# Fitting a minibinder to the helical face of FliJ

This site on the flagellar protein FliJ from Thermodesulfobacteriota mixes hydrophobic side chains with polar and positively charged ones. A binder has to cover the greasy parts of the helices while leaving the charges paired or in water. Here a 76-residue minibinder meets them with four strands and their loops.

Target sequence: MSIRLLAIELYRAQKKVHTLSDQLENAAIKEKERLRGELRAAEAECRQLRRMIDAQKESAEDRVVFNRFLSGK

Starting binder: SLADRFRVLDVVEIALRGRTYYVYTLRDRAGRFYAALVDVERPDEILYVFAPDDGEFIPPSEETYAALLAAIRAAQ

Backbone model:
Amino acid sequence: MSIRLLAIELYRAQKKVHTLSDQLENAAIKEKERLRGELRAAEAECRQLRRMIDAQKESAEDRVVFNRFLSGK
Amino acid sequence: SLADRFRVLDVVEIALRGRTYYVYTLRDRAGRFYAALVDVERPDEILYVFAPDDGEFIPPSEETYAALLAAIRAAQ
């Protein structure tokens, strides 16, 4: 149950990074700066989610922190 | 081959409640994304497959399951 939620959020975050990376490679010059900004934000979301996952290992507790993560922290 | 239908993009280890899992992110040849949850202690099984449209768990066809598993094993 909790593992499923973590896996879903991880999948969604990684999909976003790969999608934006593909879009950036194919983008016109005038759109590249915007896409780089979006890609940096998506990569930051993945890193933050990864840190929360690593914290779950240490606590051995089933915690759901994705709402705080998704609010753009 | 069967292992070539999907490409593994990412693998993340998740430890929860004394069990360790891998979450694989995969892409098919059409560019659609999938994820597979695997228990490290049972590497010949995929516990859950997340479909490309919304990330909901949807049981895969036997063919899709076999292709996903083949790609995961090839990436190890």

All structures and changes in binding come from computation, not experiment. Each step makes substitutions in the template, the best design so far, and they carry forward only if the variant ranks higher.

## The strands and the target's hydrophobic patch

Step 1 is I14M/F50M. Binder Ile14 rests against target Ile3, Leu6 and Ile53, and binder Phe50 against target Ala7 and Ile8. Predicted affinity decreases relative to the template. Met14 keeps the same partners, while Met50 trades target Ala7 for Tyr11. Flexible methionines may fill this surface less snugly.

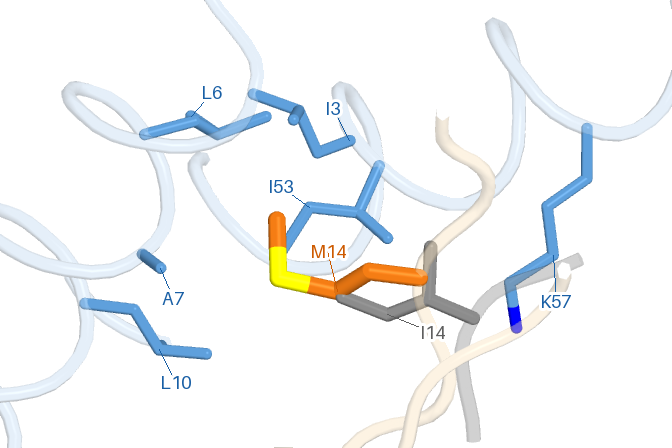
I14M near target Ile3, Leu6 and Ile53, with the old side chain gray, the new one orange and the target's residues blue. The close-ups each come from a single predicted structure, whose polar contacts are dashed; a bond that most other predictions lack is treated as absent in the text.

Step 2 is A15L/Y22R. Binder Ala15 touches target Lys57, and binder Tyr22 has no stable partner. Our model suggests that the pair enhances recognition, and it enters the template. Leu15 still meets Lys57 and Arg22 makes no lasting contact, so the contacts do not explain the gain.

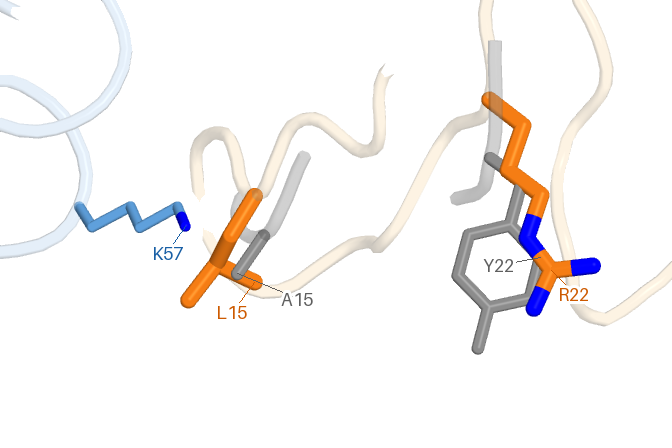
A15L/Y22R, with target Lys57.

Step 3, I14V/L15W, changes binder Ile14, which lies among target Ile3, Leu6, Leu10 and Ile53, and binder Leu15, beside target Lys57. Swapped into the template, the pair leaves predicted binding about the same and is not kept. Val14 loses only Leu10 and Trp15 stays on Lys57, suggesting some latitude in size, unless opposing effects cancel.

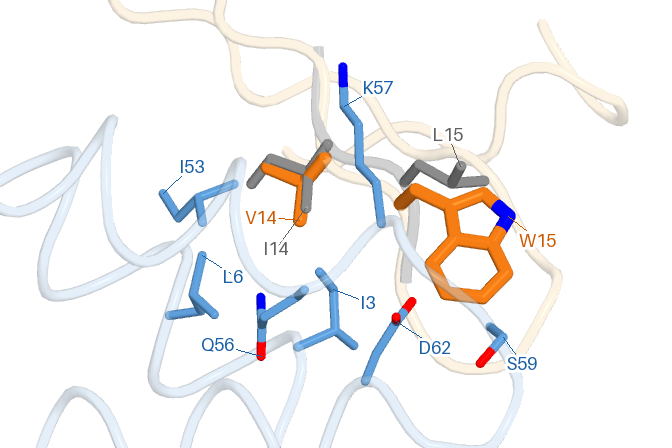
I14V/L15W among target Ile3, Leu6, Ile53 and Lys57.

## The first strand and its polar neighbors

Step 4 is D10M/L16F. Binder Asp10 touches target Gln14 and hydrogen-bonds to target His18, while binder Leu16 leans on target Ile3. If these substitutions are introduced, binding is expected to weaken. Met10 loses the hydrogen bond, which may outweigh the added reach of Phe16 to target Ser2 and Leu6.

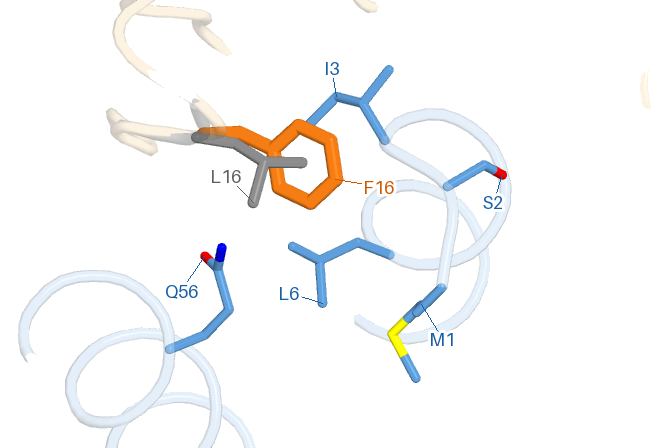
L16F near target Ser2, Ile3 and Leu6, with the old binder overlaid on the new pose.

Step 5 is L9K/V12T. Binder Leu9 lies against target His18, and binder Val12 against target Leu10 and Arg50. The pair is a predicted setback for binding. Lys9 stays by His18, while Thr12 keeps Leu10, leaves Arg50 and hydrogen-bonds to target Gln14. That bond may not repay the loss of hydrophobic character at both positions.

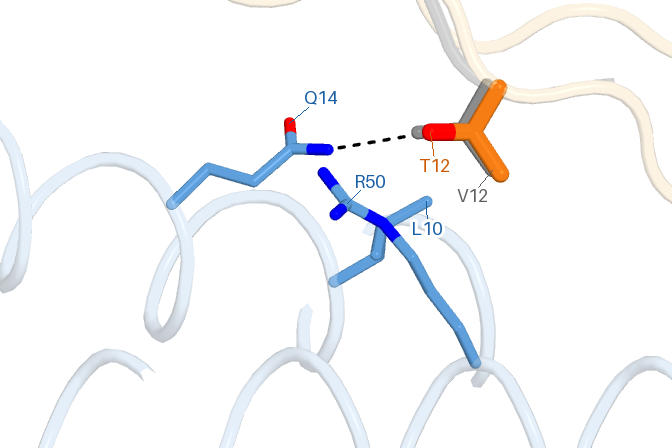
V12T with target Leu10, Gln14 and Arg50.

Step 6, D10N/L15K, alters binder Asp10, the partner of target Gln14 and His18, and binder Leu15, next to target Lys57. Computed affinity falls below the template's. Asn10 lacks the His18 hydrogen bond, and binder Thr25 loses its bond to Gln14. Lys15 also sets one positive charge beside another, so either substitution could be responsible.

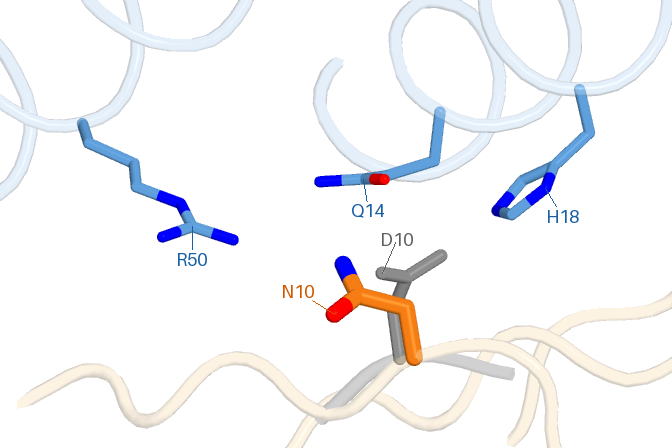
D10N with target Gln14, His18 and Arg50.

## The fourth strand and the adjoining loop

Step 7 is Y48Q/P52F. Binder Tyr48 contacts target Arg4, and binder Pro52 only grazes target Tyr11 and Lys15. The model suggests enhanced recognition, and both substitutions carry forward. Gln48 hardly reaches Arg4, but Phe52 lies against Tyr11 and forms a backbone hydrogen bond to it. Closer engagement of the loop is a plausible reason, though neither change is tested alone.

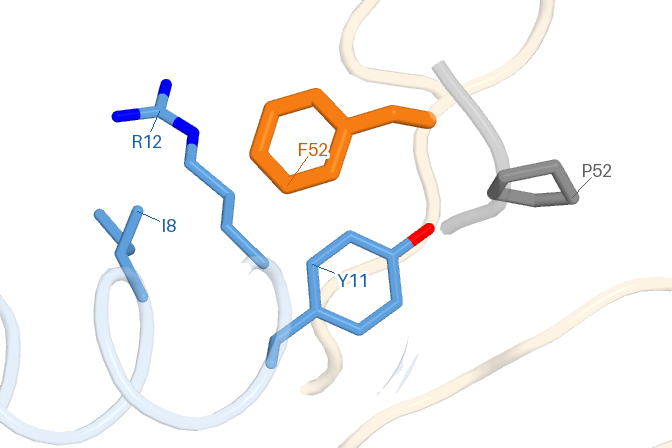
P52F beside target Ile8, Tyr11 and Arg12.

Step 8, L15A/F52G, trims binder Leu15, on target Lys57, and binder Phe52, on target Tyr11. The change boosts predicted binding and gives a new template. Ala15 still touches Lys57, Gly52 makes backbone hydrogen bonds to target Tyr11 and Lys15, and binder Gln48 settles against target Arg4. Glycine may let the loop adopt a shape that presents its backbone better.

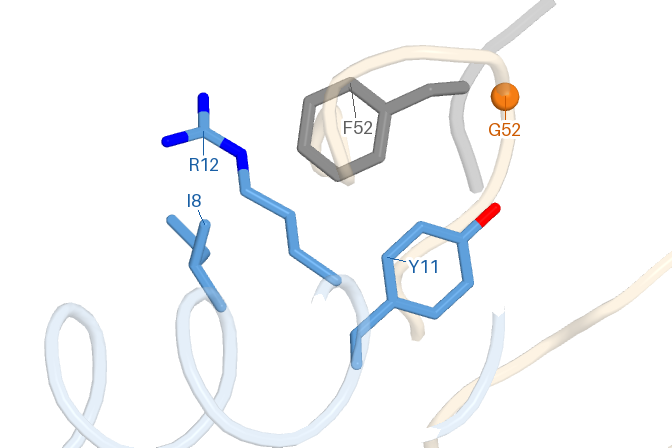
F52G beside target Ile8, Tyr11 and Arg12.

Step 9 is A35S/G52M. Binder Ala35 sits against target Tyr11, and binder Gly52 bonds to that tyrosine and to target Lys15. With this pair introduced, binding is expected to weaken sharply. The model finds no reliable pose, so new contacts cannot be read. A hydroxyl at position 35 or a bulkier loop might disturb the fit around Tyr11.

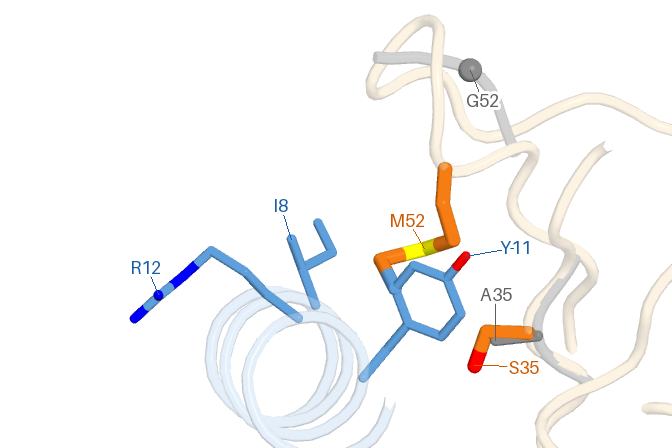
A35S/G52M with target Ile8, Tyr11 and Arg12, the old binder overlaid on the new pose.

## Around target His18 and across the sheet

Step 10 is L9F/V11A. Binder Leu9 contacts target His18, and binder Val11 just brushes target Arg50. In this binder, the pair is a modelled setback. Phe9 scarcely meets His18, Ala11 has no stable partner, and binder Phe50 loses target Arg4. The rigid ring may fit beside the histidine less well than leucine does.

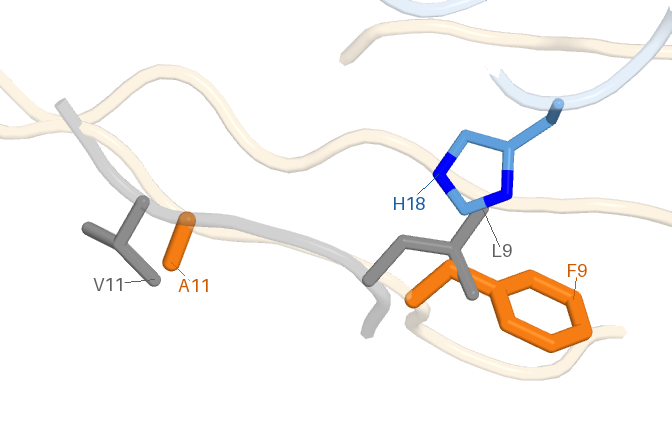
L9F/V11A, with target His18.

Step 11, L9G/F50Y, removes the binder side chain on target His18 and adds a hydroxyl to binder Phe50, which covers target Arg4, Ala7 and Ile8. Predicted affinity drops far below the template's. No dependable pose emerges, so lost packing, a strand loosened by glycine and a buried hydroxyl remain only possible causes.

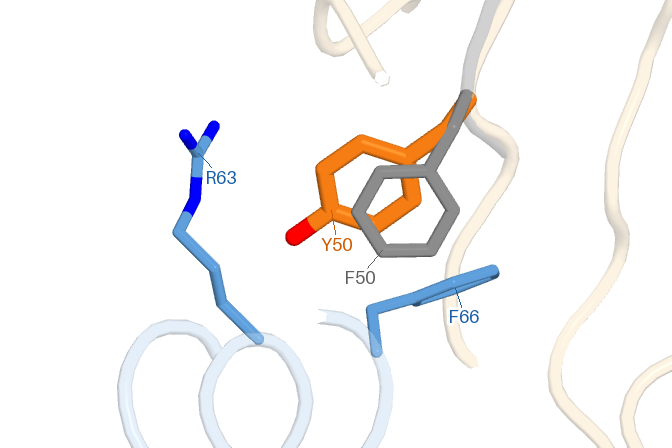
F50Y with target Arg63 and Phe66, the old binder overlaid on the new pose.

Step 12, L9Y/A15L, enlarges binder Leu9, on target His18, and binder Ala15, on target Lys57. Our model suggests that this hinders recognition. Both contacts persist, while binder Phe50 shifts from target Arg4 to Tyr11, hinting at altered seating. Since A15L was part of a gain in step 2, Tyr9 is the likelier cause, though unproven.

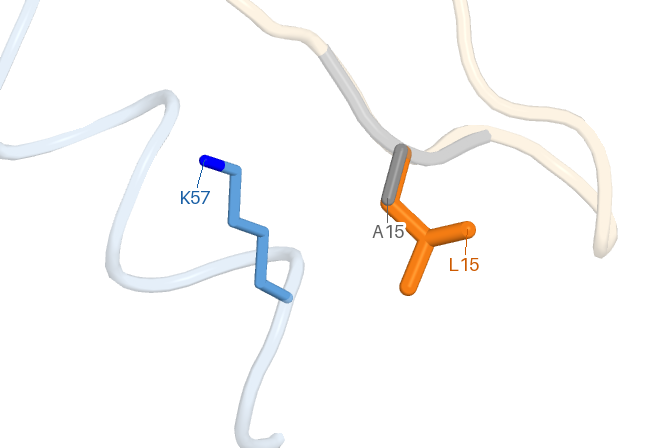
A15L beside target Lys57.

Step 13 is L9Q/R17T. Binder Leu9 rests on target His18, and binder Arg17, in a loop, skims target Met1. Swapped into the template, the pair severely impairs predicted binding. Gln9 still meets His18, and Thr17 touches target Phe66. That new partner may signal a rearrangement, but the contacts do not account for so large a loss.

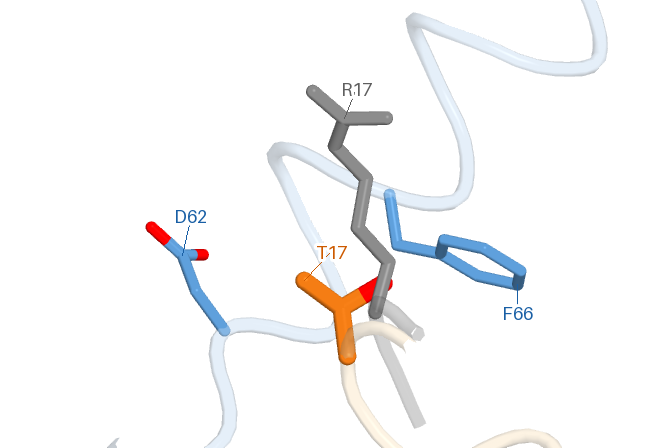
R17T with target Asp62 and Phe66, the old binder overlaid on the new pose.

## The center and rim of the interface

Step 14 is Y21F/G52V. Binder Tyr21 covers target Ile3, and the backbone of binder Gly52 bonds to target Tyr11 and Lys15. If the pair is introduced, binding is predicted to weaken greatly. Phe21 retains Ile3, but Val52 loses the Lys15 bond and binder Phe50 leaves target Arg4. Branched valine may restrict the loop, although the missing tyrosine hydroxyl could also matter.

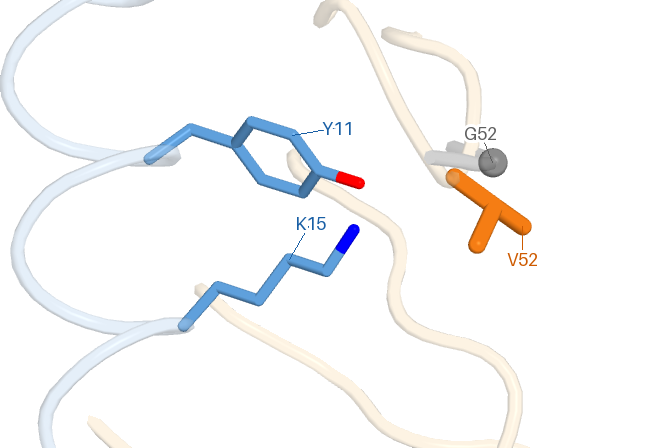
G52V with target Tyr11 and Lys15.

Step 15 is V11Q/E13T. Binder Val11 lightly touches target Arg50, as binder Glu13 does target Ile53 and Lys57. The change is about neutral for predicted binding, and the template stays. Neither new residue holds a contact, suggesting that these marginal interactions contribute little.

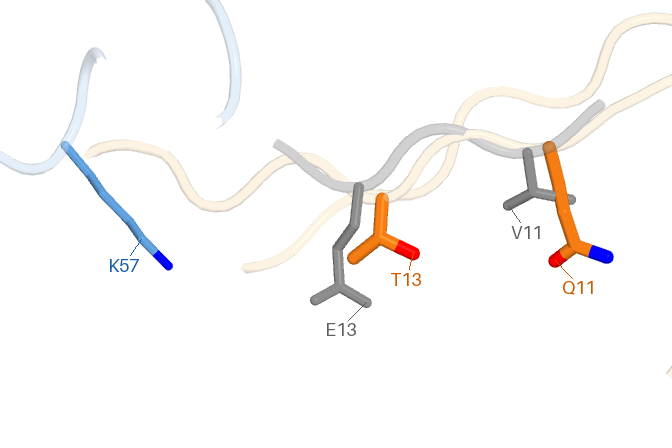
V11Q/E13T, with target Lys57.

Step 16 is I14E/A51L. Binder Ile14 nestles among target Ile3, Leu6 and Ile53, while binder Ala51 grazes target Tyr11. Against the template, computed affinity decreases steeply. The model cannot place the binder with confidence. Burying a carboxylate in a hydrophobic patch is a likely penalty, and Leu51 may add crowding.

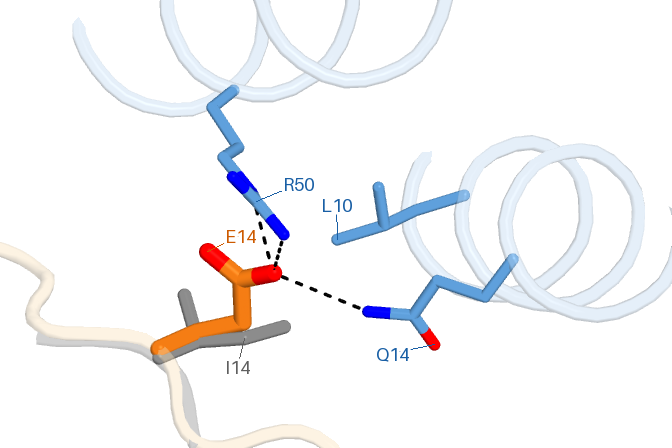
I14E with target Leu10, Gln14 and Arg50, the old binder overlaid on the new pose.

## The whole interface

The best design is the template from step 8. It differs from the start by Y22R/Y48Q/P52G, ranks far above it in predicted binding and has a confidently modelled interface.

Final binder: SLADRFRVLDVVEIALRGRTYRVYTLRDRAGRFYAALVDVERPDEILQVFAGDDGEFIPPSEETYAALLAAIRAAQ

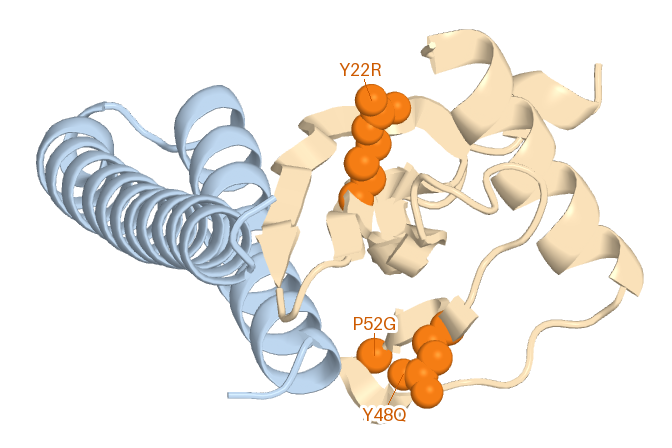
The final complex, with the target pale blue, the binder pale orange and the side chains that differ from the start as orange spheres.

The predictions favor a hydrophobic sheet face. Binder Ile14, Leu16, Tyr21 and Leu37 gather around target Ile3, binder Val12 and Val23 cover target Leu10, and binder Phe50 spans target Arg4, Ala7 and Ile8. Binder Phe33 and the small Ala35 meet target Tyr11. Leucine is preferred at binder position 9, against target His18: every variant replacing it ranks lower, although each carries a second substitution.

Polar partners complete the modelled fit. Binder Asp10 pairs with target Gln14 and Arg50, binder Arg27 with target Asp22, and binder Asp53 with target Lys15. Glycine is favored at binder position 52, where the backbone bonds to target Tyr11 and Lys15. Binder positions 11 and 13 appear more permissive, and alanine suffices at 15. As far as paired substitutions can show, the predictions favor keeping charge and added polarity off the hydrophobic face, retaining the carboxylate at 10, and avoiding lysine at 15 and valine or methionine at 52.